A binder for this site has to grip the side of a helix whose chemistry changes along its length: polar and acidic at one end, rich in leucine at the other, with glycines between that leave the backbone exposed. Hydrophobic side chains can gain by covering such a surface, while any polar group buried along the way needs a partner to replace the water it loses. The target is the PH domain of actin filament-associated protein 1-like 2 from Xenopus laevis, and the binder is a nanobody.

Target sequence: ALETSNYLNVLINSQWKSRYCCIKDGQLHFYQDRNKTKNAAQPVSLIGCDIIPQPTQDHLYSFRILQNGEELATLEAKSSEDMGHWLGLLLLESG

Starting nanobody: QVQLVESGGGLVQAGGSLRLSCGASGTNPRAFFWGWYRQASGKQRELVASIVFGSITEYADSVKGRFTISRDNAKNTVYLQMNSLKPEDTAVYYCKAHIIAGRRVDDYWGQGTQVTVSS

Predicted structure:
């Protein structure tokens, strides 16, 4: 099985920041690091969300999570393989 | 059980073309990532081409413009069209897929198919 927690780049206030991201109980959680001692953002519900790849020249593996047309997060994986891993997990949770 | 099976390898002269296929057998699995990797004798396995969501592709610099990855959704099969082949493309080519099965996402690898490009 592929890991359900790892670092991703997350777009926060127009800046890309590395965050430890975890899928738990139908939500995507964001922590400052793998110790999970500090929440870095409000969790995003994955139920019924849309996952939309949005590659650009500077961010080839980026994708958006939308719910009812509203953007909940913009994320970037480290490679196409990593992107495939995360997209599969997120789609499984979105149900 | 999901198994990936590669085909299409063989011996070809430099400048020639081959088309590799990789299909999932035994089930109708949901794959969201397909990758073609190659391993030349004495070297580490490297990603050659990948396709995510059936549309987002990536290629190694050494094959850009010569190789094309594509997917046939109806057959759950991925292809690698290899044109303008060079002796340095000689390797065993493997496919890999990330497949949703039940409540899990797992990696699967094929057994590999040999491609030999003669000068």
């Amino acid at each position: 099985a592929l890991e359900t927690s790892n670092y991703l780049n997350v777009l926060i206030n127009s800046q890309w920041k590395s965050r430890y991201c975890c899928i738990k109980d139908g939500q995507l959680h964001f922590y400052q690091d793998r110790n999970k001692t500090k929440n870095a953002a409000q969790p995003v519900s994955l139920i019924g969300c849309d996952i939309i790849p949005q590659p650009t020249q500077d961010h080839l593996y980026s994708f958006r999570i939308l719910q009812n047309g509203e953007e909940l997060a913009t994320l970037e994986a480290k490679s196409s393989e990593d992107m495939g891993h995360w997209l599969g997990l997120l789609l499984l949770e979105s149900g | 059980q999901v198994q990936l099976v590669e085909s299409g390898g063989g011996l070809v002269q430099a400048g020639g073309s081959l088309r590799l296929s990789c299909g999932a057998s035994g089930t109708n699995p949901r794959a969201f990532f397909w990758g073609w990797y190659r391993q030349a004798s004495g070297k580490q396995r490297e990603l050659v081409a990948s396709i995510v969501f059936g549309s987002i592709t990536e290629y190694a610099d050494s094959v850009k413009g010569r190789f094309t990855i594509s997917r046939d959704n109806a057959k759950n099969t991925v292809y690698l069209q290899m044109n303008s082949l060079k002796p340095e493309d000689t390797a065993v080519y493997y496919c890999k897929a990330h497949i949703i099965a039940g409540r899990r996402v797992d990696d699967y690898w094929g057994q590999g198919t040999q491609v030999t490009v003669s000068s």

Residues are numbered sequentially along each chain, without an antibody numbering scheme. All structures and binding effects here are computed, and only experiments could confirm them.

The target helix runs through S80 to L92, flanked by P53, P55, L60, Y61 and the N-terminal A1 and L2. The nanobody meets it with all three binding loops, CDR1, CDR2 and CDR3, and with framework residue Y37. Each design is made from, and compared with, the best one so far, called the parent.

The first design, I56→L in CDR2, is predicted to be neutral. Isoleucine rests on target P53 and P55; leucine keeps P55 and trades P53 for M83, while binder V105 loses touch with target L2. One hydrophobic contact seems about as good as another here, and the parent stays.

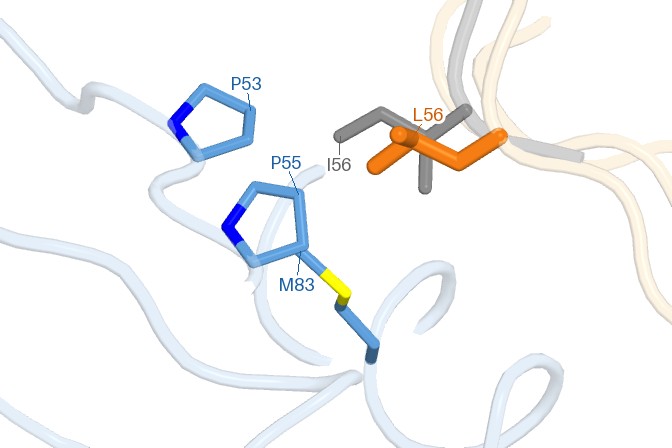
I56→L beside target P53, P55 and M83, with the old side chain in gray, the new one in orange and target residues in blue. Throughout, dashed lines are the polar contacts of just the one model drawn; the text goes by what most predictions agree on, which may be fewer bonds.

With D106→N in CDR3, computed binding holds level. The aspartate hydrogen-bonds to the backbone of target A1, which the asparagine only grazes. A bond to a chain terminus, probably mobile and well hydrated, may be worth little. The edit is not kept.

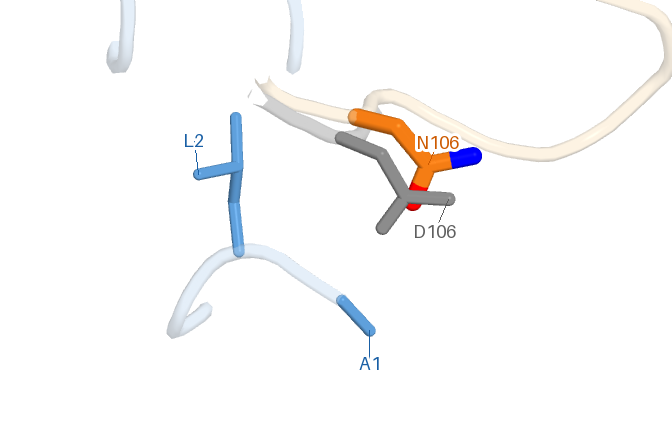
D106→N near target A1 and L2.

Pairing F53→I in CDR2 with K96→N in CDR3 is predicted to weaken binding greatly. In the parent, binder F53 lies against target P53, L87 and L91, and K96 forms a salt bridge with target E81. The new design has no reliable bound arrangement from which to read contacts. It gives up both an aromatic ring and a charge pair, so this result alone cannot apportion the loss.

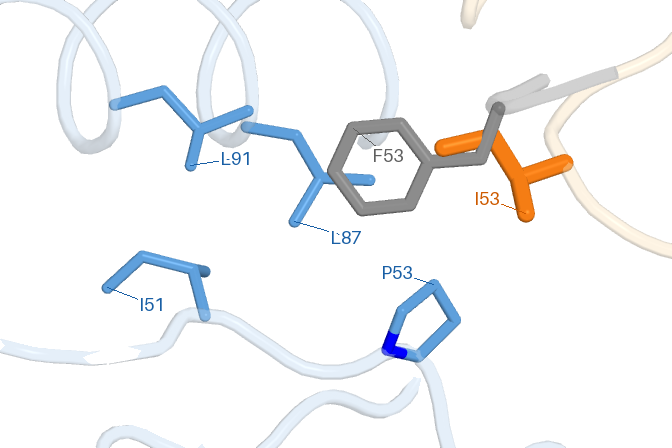
F53→I with target I51, P53, L87 and L91.

R103→Y in CDR3 is neither favored nor disfavored by the calculation. Arginine and tyrosine alike only brush target L92. An aromatic ring presumably has little to offer where it cannot settle onto a surface, and the parent is unchanged.

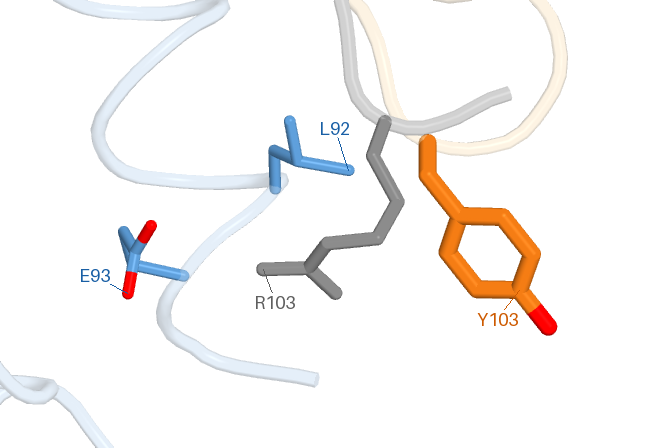
R103→Y near target L92 and E93.

The next design combines F53→I with D107→E in CDR3 and is predicted to be neutral. Isoleucine makes only glancing contact with target P53 and L87, and binder E58 stops packing against target Y61. At binder position 107, an aspartate that skims target L2 becomes a glutamate near the like charge of target E81. Neither edit is kept, but the comparison is useful: since F53→I is tolerated here, K96→N and its lost salt bridge become the likelier cause of the earlier collapse.

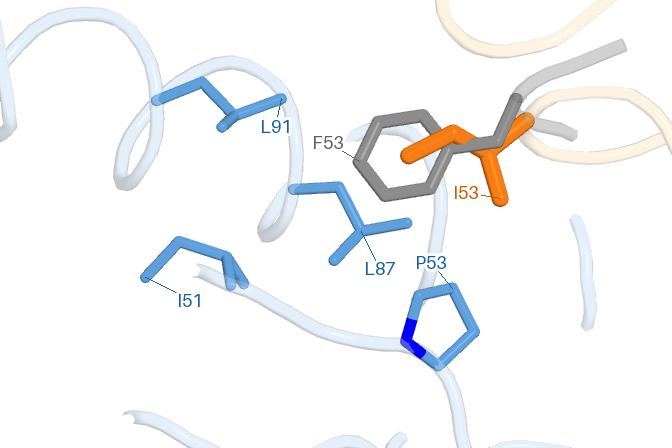
F53→I, shown against target I51, P53, L87 and L91.

H98→N in CDR3 is predicted to strengthen binding. Histidine presses against target E81 and H85 and hydrogen-bonds to the H85 backbone, whereas asparagine simply sits on target G84. Other contacts go too: binder F53 leaves target L91, and binder E58 and D106 lose their hydrogen bonds to target S80 and A1. The contacts do not explain the gain, though a smaller residue may let the loop sit more comfortably against the helix. This design becomes the parent.

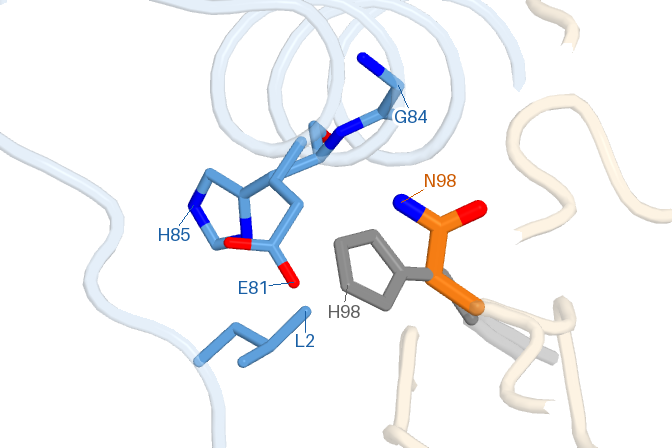
H98→N among target L2, E81, G84 and H85.

When F32→V in CDR1 is joined by E58→Q in CDR2, computed binding goes up. Phenylalanine spans target L87, G88 and L91, while valine touches just L91, and binder F53 regains its own contact with that leucine. Glutamine packs against target L60 and Y61 but lacks the glutamate's hydrogen bond to Y61. Less crowding around the leucines or removal of a charge could be responsible; this design cannot separate them. Both edits are carried forward.

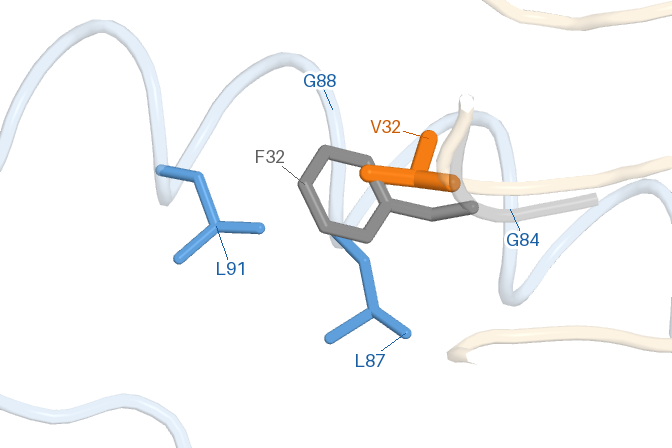
F32→V facing target G84, L87, G88 and L91.

V52→L in CDR2 is inferior by the score. Both side chains lean on target M83, and binder V105 even picks up target L92, so no lost contact accounts for the drop. Leucine is longer and branches farther from the backbone, which may fit poorly this close to the helix. Valine stays.

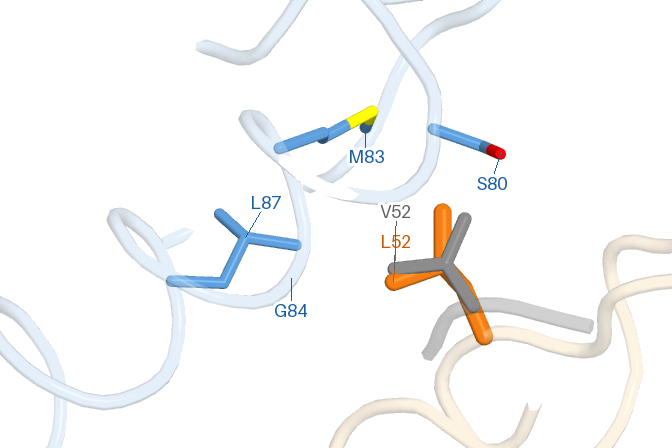
V52→L next to target S80, M83, G84 and L87.

V52→A sends computed binding sharply down. Valine's contact with target M83 gives way to a complex that cannot be placed with confidence. Alanine would plausibly leave a hollow where the valine's methyl groups sit. Taken with the leucine result, this suggests a space with tight requirements for size and shape, and the parent stands.

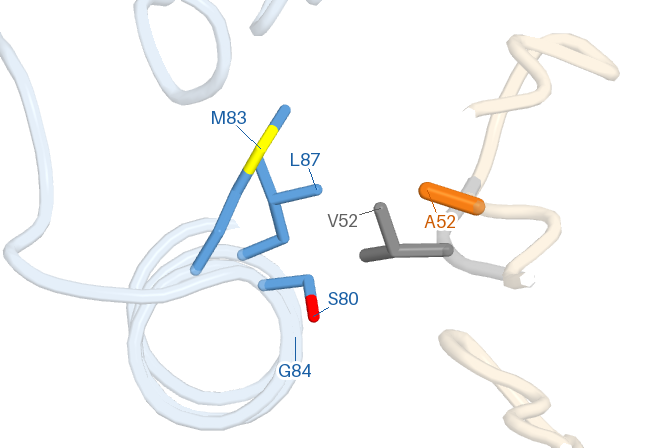
V52→A with target S80, M83, G84 and L87.

The calculation strongly disfavors V105→T in CDR3. Valine nestles among target L2, G88 and L89; threonine gives up that packing and hydrogen-bonds to target H85. Binder V32 gains contact with target G84, and binder Y37 no longer packs on target E81. Threonine has nearly the shape of valine, with a hydroxyl in place of a methyl, so polarity is the likely problem. A new hydrogen bond need not repay the loss of a hydrophobic patch, and the edit is dropped.

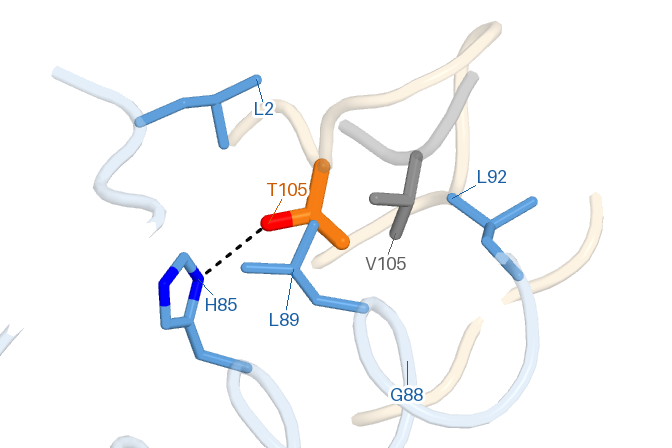
V105→T amid target L2, H85, G88, L89 and L92.

D106→Y is predicted to be deleterious. The aspartate now only skirts target A1 and L2, tyrosine finds no lasting partner, and binder V52 loses target M83. Because asparagine is tolerated in the earlier parent, the ring's bulk or its effect on the loop is a better suspect than the missing charge. The aspartate remains.

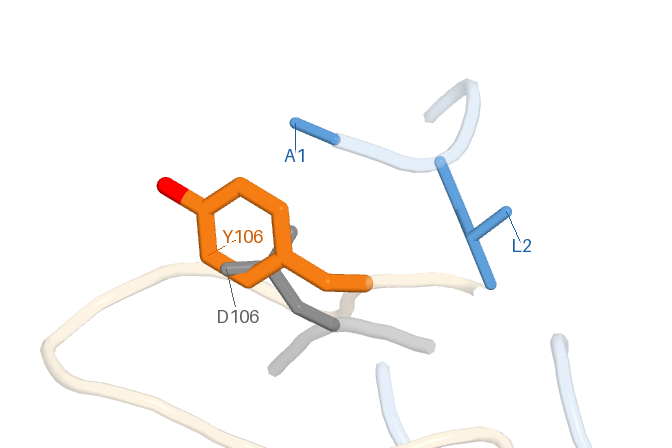
D106→Y near target A1 and L2.

N98→T is superior by the score. In the parent, asparagine hovers near target L2, G84, H85 and G88 without engaging any firmly, whereas threonine packs against H85. Binder V105 also reaches target L92, although binder Q58 loses its packing on target Y61. A compact, branched side chain may fill this spot without the bulk of the original histidine. The threonine design takes over as parent.

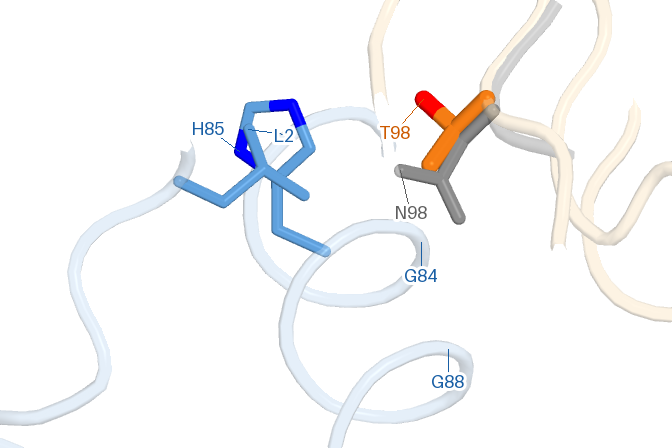
N98→T with target L2, G84, H85 and G88.

Together, R30→L in CDR1 and V52→H are predicted to weaken binding severely. Arginine just reaches target L91, and leucine holds no stable contact. Histidine keeps valine's packing on target S80 and M83, adds L87, and hydrogen-bonds to the S80 backbone. Binder F33 and Q58 gain contacts as well, but binder I56 comes off target M83 and binder I100 off target L91. A large polar ring may be prying neighbors away. That would agree with the other edits to V52, though R30→L could contribute, and both are discarded.

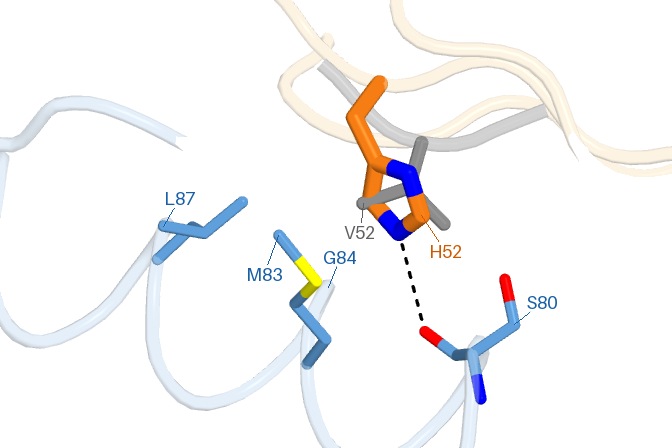
V52→H beside target S80, M83, G84 and L87.

The CDR1 pair V32→A and F33→L is heavily disfavored by the calculation. In the parent, V32 covers target G88 and F33 lies over target S80 and E81; after the edits, no dependable binding geometry emerges. Shrinking adjacent side chains probably removes too much of the surface that meets the helix. Neither edit can be blamed alone, and neither is kept.

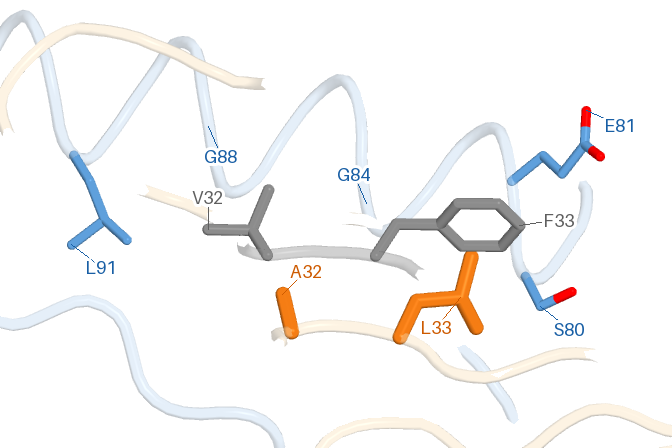
F33→L and V32→A facing target S80, E81, G84, G88 and L91.

With R30→A and D107→P, computed binding goes down steeply. Alanine loses the arginine's faint contact with target L91. In this parent, binder D107 both packs against and hydrogen-bonds to target H85, while proline touches target L2 instead, and binder T98 also parts from H85. Proline cannot make the aspartate's hydrogen bond and restricts the backbone, so it is the more plausible culprit, though it is not tested alone. The parent is retained.

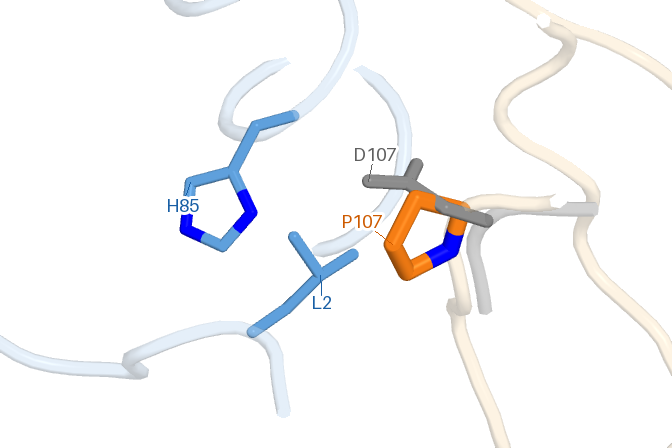
D107→P with target L2 and H85.

R103→G leaves computed binding about where it was. Glycine, like arginine, is only marginally in contact with target L92. With tyrosine also tolerated earlier, this side chain appears to contribute little, and the edit is not adopted.

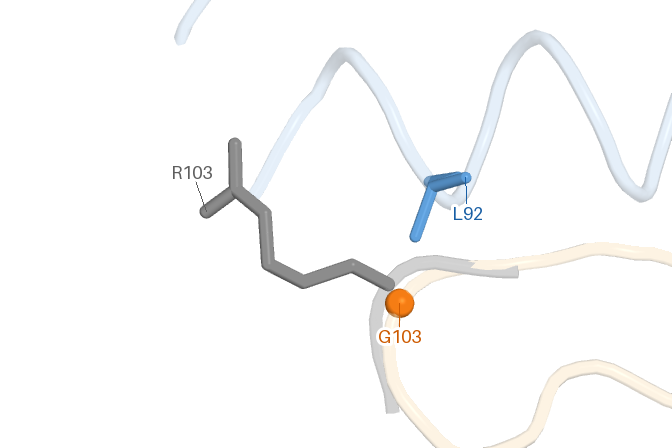
R103→G near target L92.

F53→W is on a par with the parent by the score. Tryptophan occupies the same patch as phenylalanine, formed by target P53, L87 and L91. There seems to be room for the larger ring but no reward for it, so phenylalanine stays.

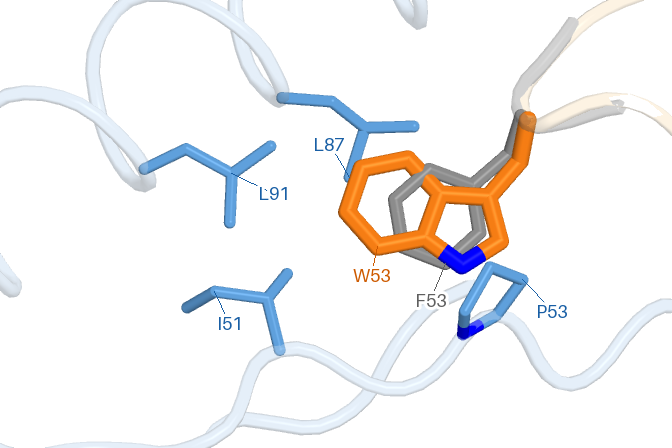
F53→W against target I51, P53, L87 and L91.

Combining R30→I with Q58→D is predicted to be neutral, and the parent again stands. Isoleucine lacks the arginine's slight contact with target L91. Aspartate preserves the hydrogen bond that glutamine makes to target Y61 in this parent, and adds packing on target L60. Unless the edits offset each other, binder position 58 accepts a negative charge and R30 is dispensable. That points further toward V52→H and D107→P in the earlier pairs.

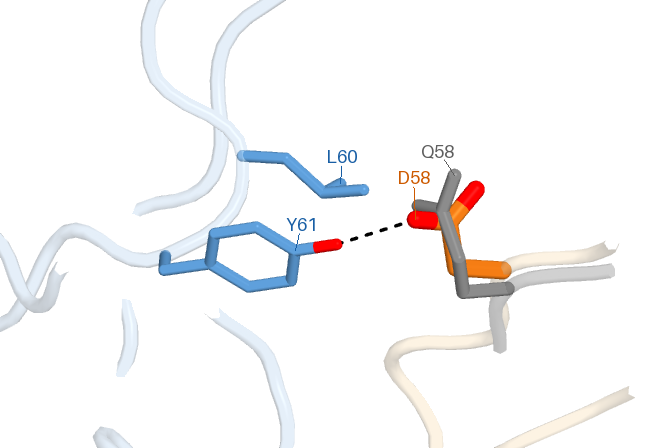
Q58→D beside target L60 and Y61.

V32→F, which restores the starting residue, is predicted to weaken binding. Phenylalanine keeps valine's contact with target G88 and extends to L91, while binder I100 shifts from target L91 to L92. The ring may be competing with I100 for the same surface. This single edit shows that the calculation prefers valine here, and suggests that F32→V supplied at least part of the earlier paired gain. Valine is kept.

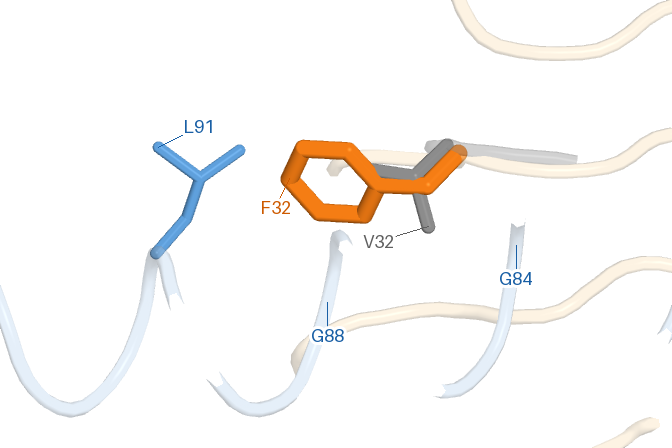
V32→F facing target G84, G88 and L91.

The best design overall is the parent established by N98→T. It differs from the start by F32→V, E58→Q and H98→T, its modelled interface is confident, and its predicted binding is far stronger.

Final nanobody: QVQLVESGGGLVQAGGSLRLSCGASGTNPRAVFWGWYRQASGKQRELVASIVFGSITQYADSVKGRFTISRDNAKNTVYLQMNSLKPEDTAVYYCKATIIAGRRVDDYWGQGTQVTVSS

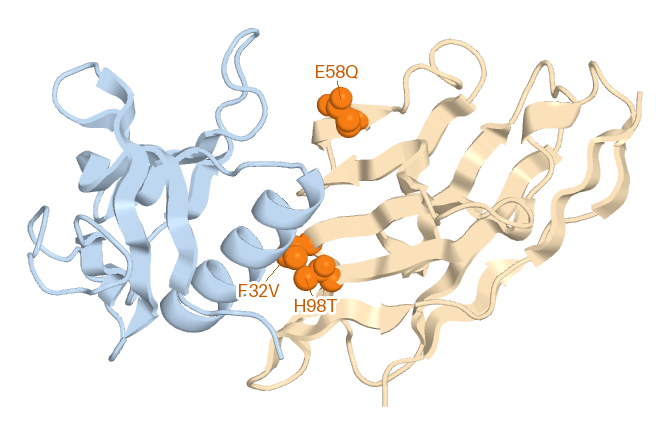
The final complex, with the target in pale blue, the binder in pale orange and side chains that differ from the start as orange spheres.

Against this target, the predictions favor close-fitting hydrophobic side chains along the helix. Binder position 52 needs valine's size and shape against target S80 and M83, and position 105 needs a nonpolar group among target L2, G88, L89 and L92. Valine is preferred to phenylalanine at binder position 32, over target G88, leaving L91 to binder I100 and F53. At binder position 98, compact threonine against target H85 does best of the residues tried.

At the polar end, the predictions support keeping binder K96 paired with target E81, F33 over target S80 and E81, and D107 bonded to target H85, although the evidence for each comes from paired edits. Binder Y37 and S50 hydrogen-bond to target E81 and S80 but are untested. Binder positions 30, 53, 56, 58 and 103 appear more forgiving. The calculation disfavors larger or smaller residues at binder position 52, threonine at 105, tyrosine at 106, probably proline at 107, and trimming 32 and 33 together. Throughout, it seems to reward a comfortable fit more than added contacts or hydrogen bonds.